# Reshaping a nanobody against an Acinetobacter DUF4268 protein

The starting nanobody, a single antibody domain of 118 residues, lay across the strands of a DUF4268 domain-containing protein from Acinetobacter. Its CDR2 loop covered the target's Y33, F34, W51 and H58 and reached the acidic E47 and E60. CDR3 rested on a largely hydrophobic stretch including the target's M24, F38, I45 and L62, while CDR1 made hydrogen bonds to the target's Q36 and E67.

Target sequence: MDMLSQFTQWVNKQSAIAKQQGFMIEINIHESYFTQIFLDNDEFIAEITFWKNYNLFHVEILSTCSEEHLYINSGEYDPNIKFSDFFSDFLERLQLKNEYDFN

Starting nanobody: QVQLVESGGGLVQPGGSLRLSCVASGFTSSVSQMNWFRQAPGKEREFVAGVYFRLDITYYADSVKGRFTVSRDDAKNTVYLQMNSLKPEDTGVYYCKRIALIFSDNLWGQGTQVTVSS

Predicted starting complex, target first:
């Protein structure tokens, strides 16, 4: 299973957690190119996009009220690090539990 | 209010070229992508091509790769779809879709007809 497909599986798990915590979610999947999740609530507007090409990622968090950039990061994903660990700072800033926090 | 207006459609012979424009207007929050879709009669709307603004990445459906090119003119709030080597299978209504970070603000244009026929 390629890295993009693994990211998509991870996103589907994280989206369920985020919905339970009150986020509105949209997931966009383009099998040959990228998977993207948008997360919105009354405090945060957020995105992760993961590109098949070079395993590039982009993460961004804005304040919902001001659209001030609270967090932005881009680069190449390190496949030696699990997604929940790699994106842990993004999840913490959104006050989200990750898949490890269940039970 | 964001408004998307597509233009540049028309009738063209196989092997011909067209350039579509998608002009965004109105005050909006942050944009993520502008995507082109098309819909042939009796078929579902399908993805054609797009641009991801933050990283300036363009991406294409396999059926158009090598023939279509997305470009942008940020000063005009416009995204273009250059369509070369057109085939009858490319016939349909072409729509642009603006993807915002606040995804409730996503918007479709009204569409422009492209007809490839001899």
């Amino acid at each position: 299973m390629d890295m993009l497909s693994q990211f998509t599986q991870w996103v589907n798990k994280q989206s369920a957690i985020a919905k339970q915590q009150g986020f509105m979610i949209e997931i966009n999947i383009h099998e040959s190119y990228f998977t993207q999740i948008f997360l919105d609530n009354d405090e945060f507007i957020a995105e992760i996009t993961f590109w098949k090409n070079y395993n590039l990622f982009h993460v961004e968090i804005l304040s919902t009220c001001s659209e001030e950039h609270l967090y932005i990061n881009s680069g190449e994903y390190d496949p030696n690090i699990k997604f929940s660990d790699f994106f842990s700072d993004f999840l913490e800033r959104l006050q989200l539990k990750n898949e490890y926090d269940f039970n | 209010q964001v408004q998307l207006v597509e233009s540049g459609g028309g009738l063209v012979q196989p092997g011909g070229s067209l350039r579509l424009s998608c002009v965004a207007s109105g005050f909006t929050s942050s944009v993520s992508q502008m995507n082109w879709f098309r819909q042939a009669p009796g078929k579902e709307r399908e993805f054609v091509a797009g641009v991801y603004f933050r990283l300036d990445i363009t991406y294409y459906a396999d059926s158009v790769k090598g023939r279509f090119t997305v470009s942008r003119d940020d000063a005009k709030n416009t995204v273009y779809l250059q369509m070369n080597s057109l085939k009858p299978e490319d016939t349909g209504v072409y729509y642009c879709k603006r993807i915002a970070l606040i995804f409730s603000d996503n918007l479709w244009g009204q569409g422009t007809q492209v007809t490839v026929s001899s």

All structures and binding outcomes here were predicted by computer, with nothing measured in a lab. Residues are numbered sequentially along each chain, without an antibody numbering scheme. Every change was made to the nanobody and judged against the running best.

## Step 1: L55→F

The binder's L55, in CDR2, only grazed the target's W51, F57, H58 and S74. With phenylalanine there, predicted affinity was much lower. The variant could not be placed reliably on the target, so the cause is uncertain, though a rigid ring may have needed more room than this spot offered.

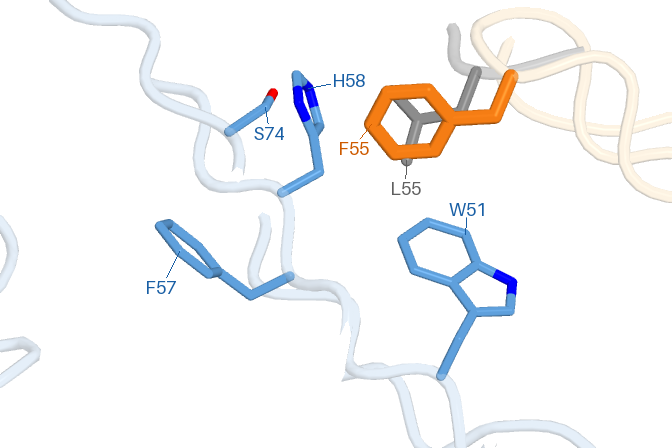
L55→F near the target's W51, F57, H58 and S74, with the old side chain gray, the new one orange and target residues blue. Throughout, dashed lines are the polar contacts of just the one model drawn; only those that persist from model to model count as bonds in the text.

## Step 2: S32→T + L101→M

In CDR1, S32 hydrogen-bonded to the target's Q36 and leaned on F38. In CDR3, L101 touched the target's E60 and L62. The pair was predicted to bind more tightly and became the running best.

T32 kept F38 but gave up the Q36 bond, while M101 added the target's F38, I45 and A46 to leucine's contacts. Elsewhere, the binder's R54 gained a hydrogen bond to the target's H69, and its N106 lost one to E26. Flexible methionine may have filled the hydrophobic patch more fully, but neither change was tested alone.

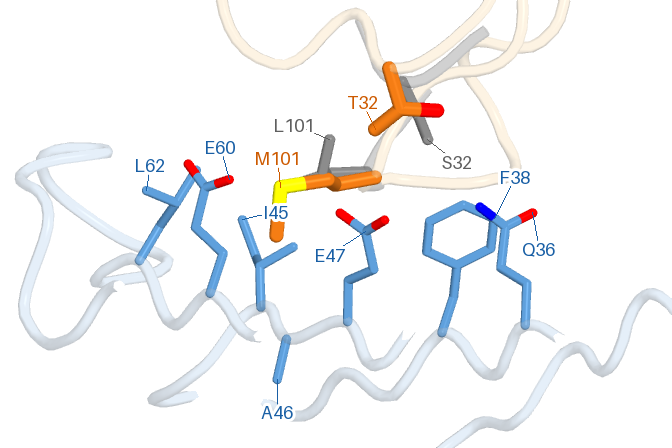
S32→T + L101→M with the target's Q36, F38, I45, A46, E60 and L62.

## Step 3: R54→L

R54 in CDR2 lay against the target's H58, formed a salt bridge with E60 and hydrogen-bonded to H69. Leucine came out far behind in the prediction. It retained only the H58 contact, and the binder's T32 slipped off the target's F38. A hydrocarbon side chain cannot pair with a carboxylate, so leaving E60 without its positive partner was the likely cost.

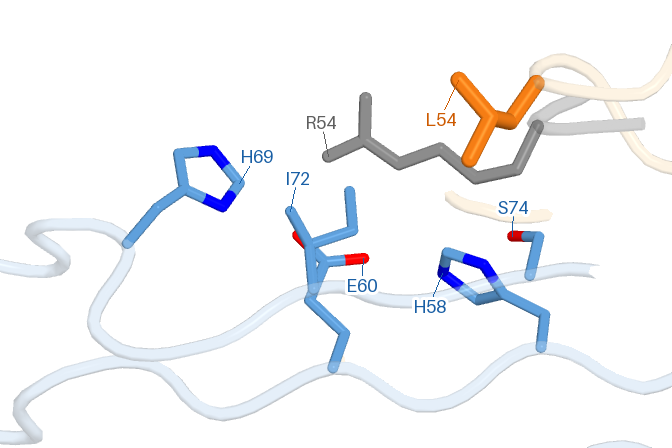
R54→L beside the target's H58, E60 and H69.

## Step 4: Y59→F

The ring of Y59, in CDR2, nestled among the target's Y33, F34 and W51. Removing its hydroxyl left predicted affinity about the same, and the running best stood. F59 kept those aromatic neighbors and also reached the target's H30, suggesting that the ring did the work. The bond from the binder's R54 to H69 vanished too, at no evident cost.

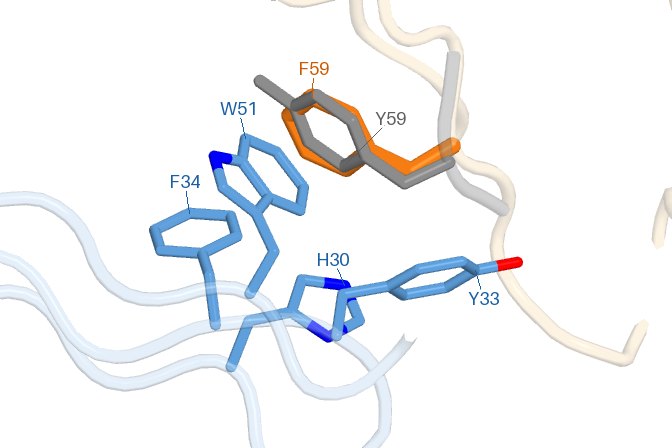
Y59→F among the target's H30, Y33, F34 and W51.

## Step 5: M101→Y + F103→N

Both positions lay in CDR3. M101 covered the target's F38, I45, A46, E60 and L62, and F103 covered M24, I25, E26 and F38. Together the changes were predicted to diminish binding sharply, and no trustworthy arrangement of the complex emerged. Tyrosine may have crowded one site, or polar asparagine may have left the other's greasy surface bare.

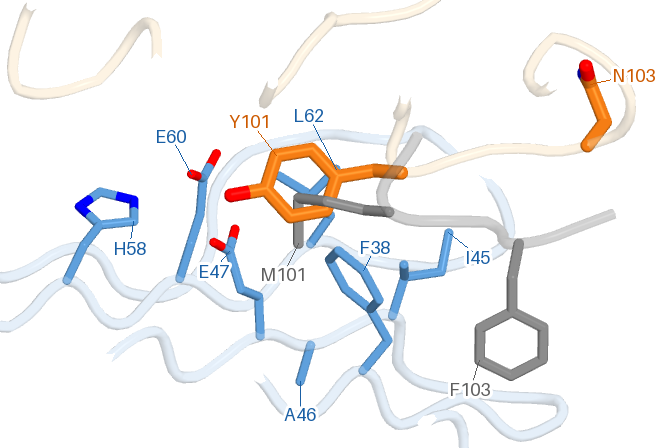
M101→Y + F103→N laid onto the earlier design's pose, with the target's F38, I45, E60 and L62.

## Step 6: Y52→S + A100→W

Y52 in CDR2 hydrogen-bonded to the target's E47 and also lay against T49, W51 and H58. A100 in CDR3 just brushed the target's F38. This variant was predicted to bind far more weakly.

S52 reached only W51, and W100 found no lasting partner. The nanobody shifted, bringing its framework residues F37 and F47 onto the target's H30, Y33 and F34. Losing tyrosine's broad footprint is a plausible cause, although the bulky tryptophan could have contributed.

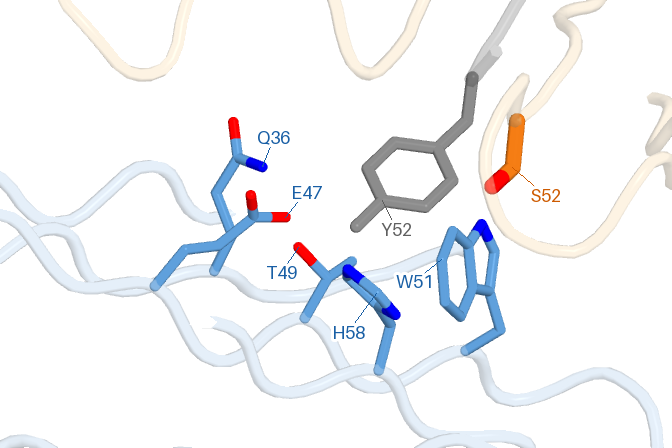
Y52→S near the target's E47, T49, W51 and H58.

## Step 7: F103→I

F103 in CDR3 sat over the target's M24, I25, E26 and F38. Isoleucine came out ahead in the prediction and was carried forward in the new running best.

I103 kept those neighbors, touched the target's D40 and hydrogen-bonded to it through its own backbone. The binder's M101 also reached the target's E47, while R54 let go of H69. A smaller side chain that was still hydrophobic probably let the loop settle closer to the strands.

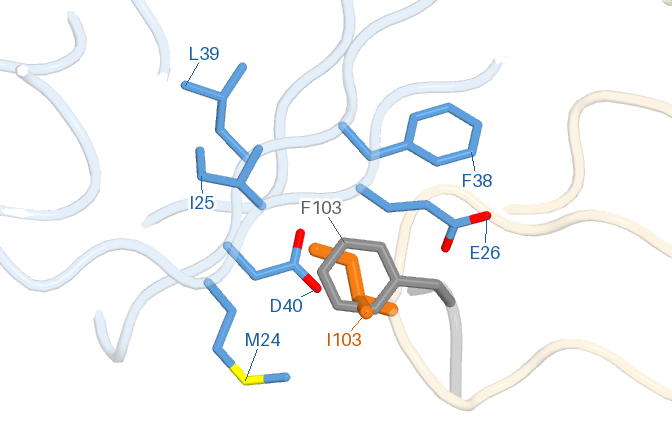
F103→I with the target's M24, I25, E26, F38 and D40.

## Step 8: Y59→D + I99→W

The binder's Y59 occupied the aromatic cluster of the target's Y33, F34 and W51, and I99 in CDR3 rested on F38. Predicted affinity was far lower with both replaced.

D59 barely reached Y33, whereas W99 kept F38 and added the target's N28. The binder's T32 lost F38, and its K65 lost a hydrogen bond to Y33. A short, charged aspartate seems a poor substitute for a ring among aromatics, though tryptophan's bulk may share the blame.

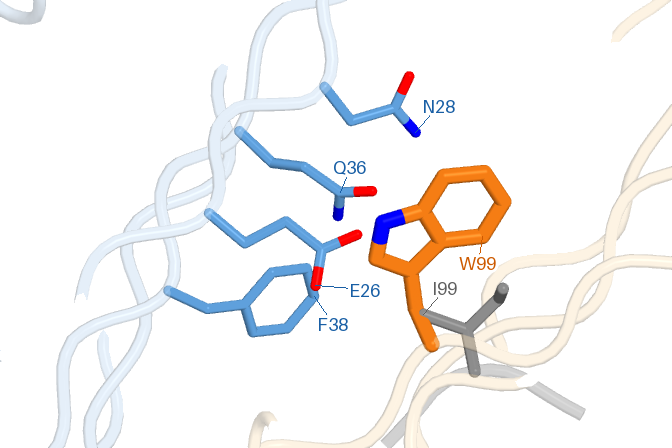
I99→W near the target's E26, N28, Q36 and F38.

## Step 9: Y52→H + N106→T

The binder's Y52 spanned the target's E47, T49, W51 and H58, while N106 in CDR3 had only a glancing contact with E26. The combination fell well behind in the prediction.

H52 preserved the hydrogen bond to E47 but lost close packing with E47 and T49, and the binder's Y59 and K65 parted from the target's Y33. T106 remained peripheral. The smaller ring was the likelier culprit, which would mean that the hydrogen bond alone was not enough.

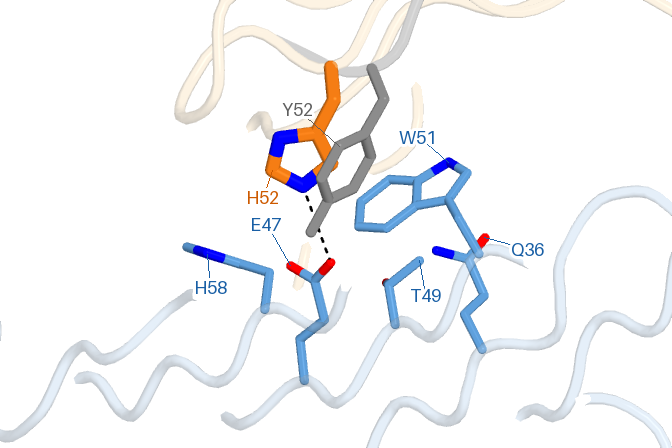
Y52→H beside the target's E47, T49, W51 and H58.

## Step 10: I57→V + Y59→W

These CDR2 residues both touched the target's W51, and Y59 also met Y33 and F34. The variant was predicted to bind more weakly. V57 and W59 kept the same partners, and the binder's Y52 even gained a hydrogen bond to the target's T49, so the contacts do not explain the decline.

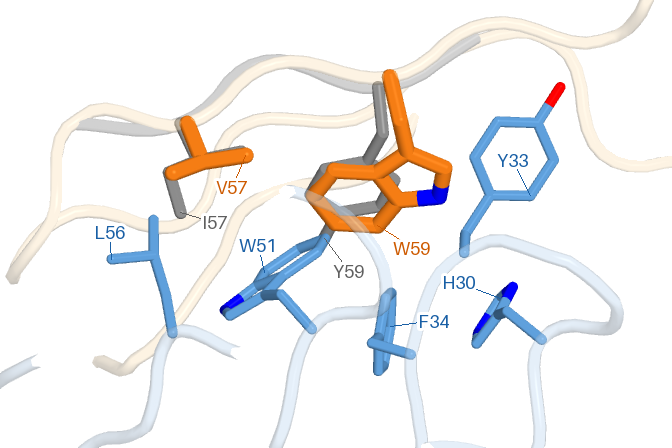
I57→V + Y59→W around the target's Y33, F34 and W51.

## Step 11: S29→N + N106→S

S29 in CDR1 hydrogen-bonded to the backbone of the target's E67, and the binder's N106 skimmed E26. Predicted binding was essentially unchanged, so neither change was kept.

N29 held the E67 bond, added another through its own backbone and touched the target's H69. S106 had no steady partner, and the binder's M101 lost the target's E60. Gains and losses may have canceled, or these edge positions may simply have mattered little.

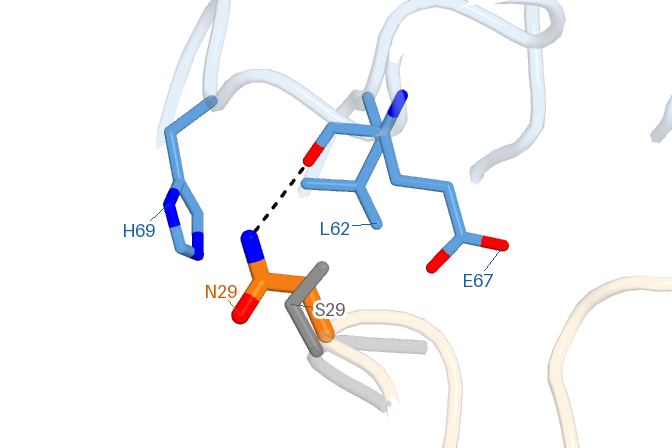
S29→N near the target's L62, E67 and H69.

## Step 12: Y52→R + R54→I

In CDR2, Y52 bonded to the target's E47 and covered T49, W51 and H58, while R54 paired with E60. Replacing both was predicted to diminish binding greatly, and the model gave no dependable placement. The pair removed both the ring and the salt-bridging residue, and an arginine at 52 apparently could not make up for them.

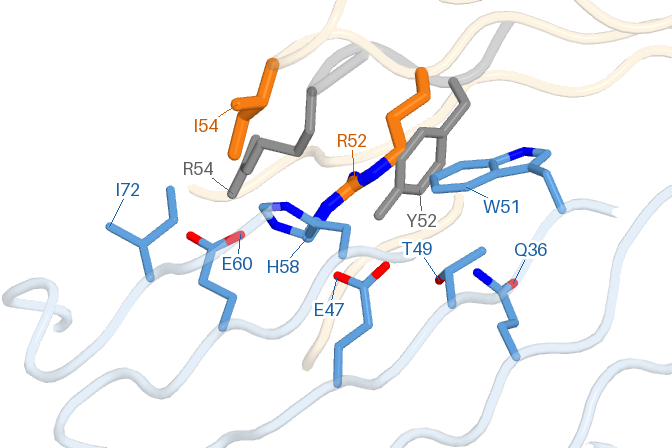
Y52→R + R54→I with the target's E47, T49, W51, H58 and E60.

## Step 13: I102→R

I102 in CDR3 touched the target's I45. Arginine came out roughly level in the prediction, leaving the running best in place.

R102 kept I45, hydrogen-bonded to the backbone of the target's T64 and formed a salt bridge with E67. However, the binder's D105 now lay close to that same glutamate. Repulsion between these acids, or the cost of taking charged groups out of water, may have offset the new bonds.

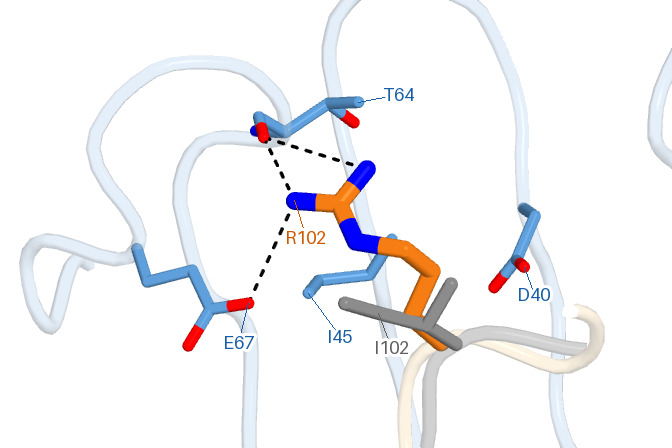
I102→R with the target's D40, I45, T64 and E67.

## Step 14: I57→F

The binder's I57 leaned on the target's W51. With phenylalanine in its place, predicted affinity dropped steeply.

F57 kept W51 and reached the target's L56, but the binder's T32, Y52 and Y59 lost contact with F38, T49 and Y33, respectively. Framework residues moved onto the target's H30, Y33 and F34. The larger side chain probably tilted the nanobody away from its earlier fit.

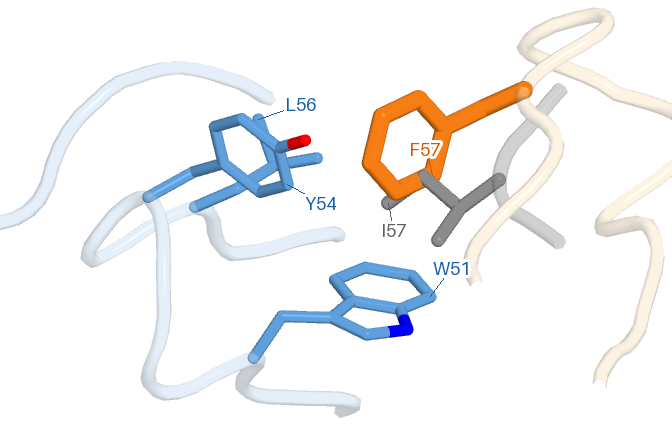
I57→F beside the target's W51, Y54 and L56.

## Step 15: T32→F + I99→L

T32 in CDR1 and I99 in CDR3 both rested on the target's F38. The double change came out far behind in the prediction.

Both new residues still touched F38, and F32 extended to the target's E47. The binder's Y52 lost its packing against E47, while Y59 and K65 lost the target's Y33. The added ring may have intruded on Y52's space, though leucine's different branching cannot be ruled out.

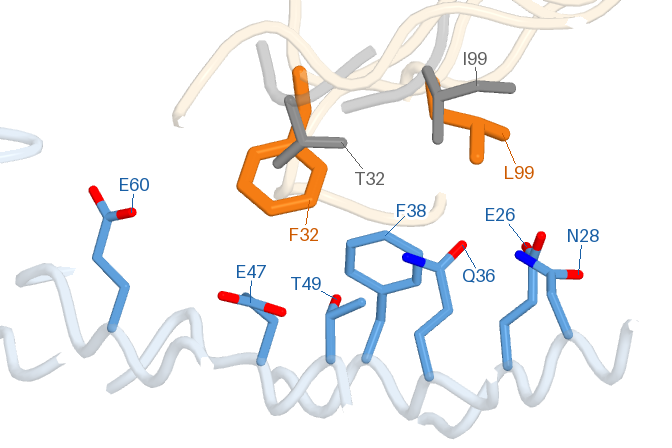
T32→F + I99→L near the target's Q36, F38, E47 and T49.

## Step 16: Y52→W + A100→G

The binder's Y52 lay across the target's E47, T49, W51 and H58, and A100 sat at the fringe of F38. The variant was predicted to bind much more weakly and had no convincing docked structure. Tryptophan may have been too large for tyrosine's site, and glycine may have loosened CDR3.

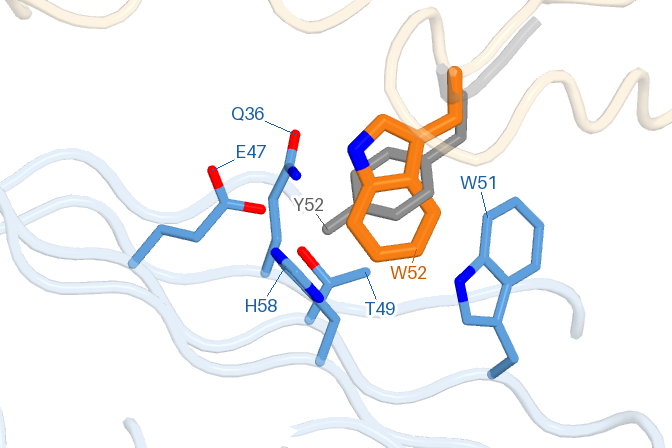
Y52→W near the target's E47, T49, W51 and H58.

## Step 17: A100→S + I102→R

In CDR3, A100 lightly touched the target's F38, and I102 met I45. Together these changes were predicted to boost binding, and both entered the running best.

S100 still only brushed F38. R102 kept I45, bonded to the target's T64 backbone and formed a salt bridge with E67, which also received new hydrogen bonds from the binder's S29 and S30. The binder's K65 lost its bond to Y33.

Since arginine alone had been neutral, serine appears to have tipped the balance, perhaps by adjusting the loop's shape. The D105 repulsion of step 13 did not appear, but serine was never tried by itself.

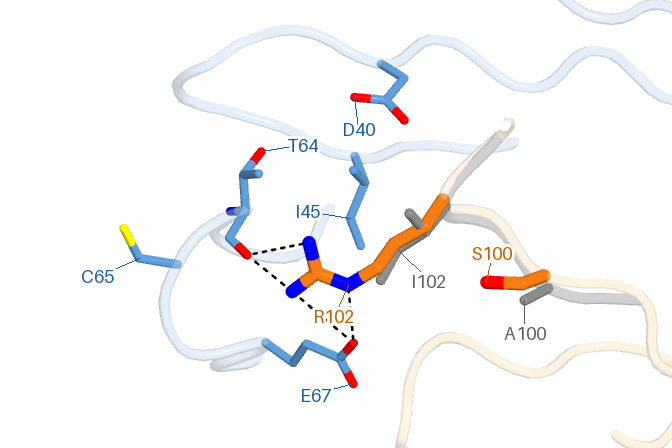
A100→S + I102→R with the target's I45, T64, C65 and E67.

## The overall best design

The best design carried S32→T + A100→S + L101→M + I102→R + F103→I. Its predicted affinity was much higher than the starting nanobody's, and its interface was modeled with confidence.

Final nanobody: QVQLVESGGGLVQPGGSLRLSCVASGFTSSVTQMNWFRQAPGKEREFVAGVYFRLDITYYADSVKGRFTVSRDDAKNTVYLQMNSLKPEDTGVYYCKRISMRISDNLWGQGTQVTVSS

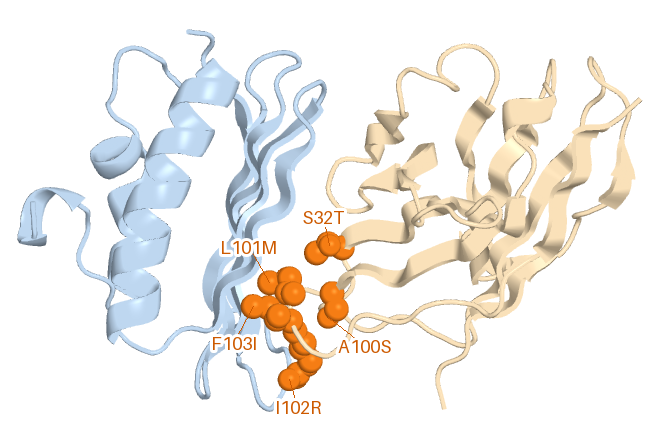
The whole final complex, with the target pale blue, the binder pale orange and side chains that differ from the start as orange spheres.

## What this target wants from a binder

The predictions favor keeping CDR2 close to its starting form. That means tyrosine at 52 across the target's E47, T49, W51 and H58, arginine at 54 to pair with E60, and isoleucine at 57 against W51. Position 59 suits tyrosine or phenylalanine among the target's aromatic rings. Every variant that replaced Y52 fared far worse in the prediction, although each carried a second change.

Around the target's F38, the predictions favor moderately sized, mostly hydrophobic side chains on the binder: T32, I99, M101 and I103. Of these, I103 has the clearest support, as a gain from a single change. At the target's E67 loop, they favor hydrogen bonds from CDR1 and arginine at 102, accompanied by serine at 100.

They argue against phenylalanine at 55 or 57 and against removing the charge at 54. Less certainly, they disfavor large rings at 32 and 99 through 101, aspartate or tryptophan at 59, and asparagine at 103. Extra contacts did little for predicted binding when they came at the expense of the central fit.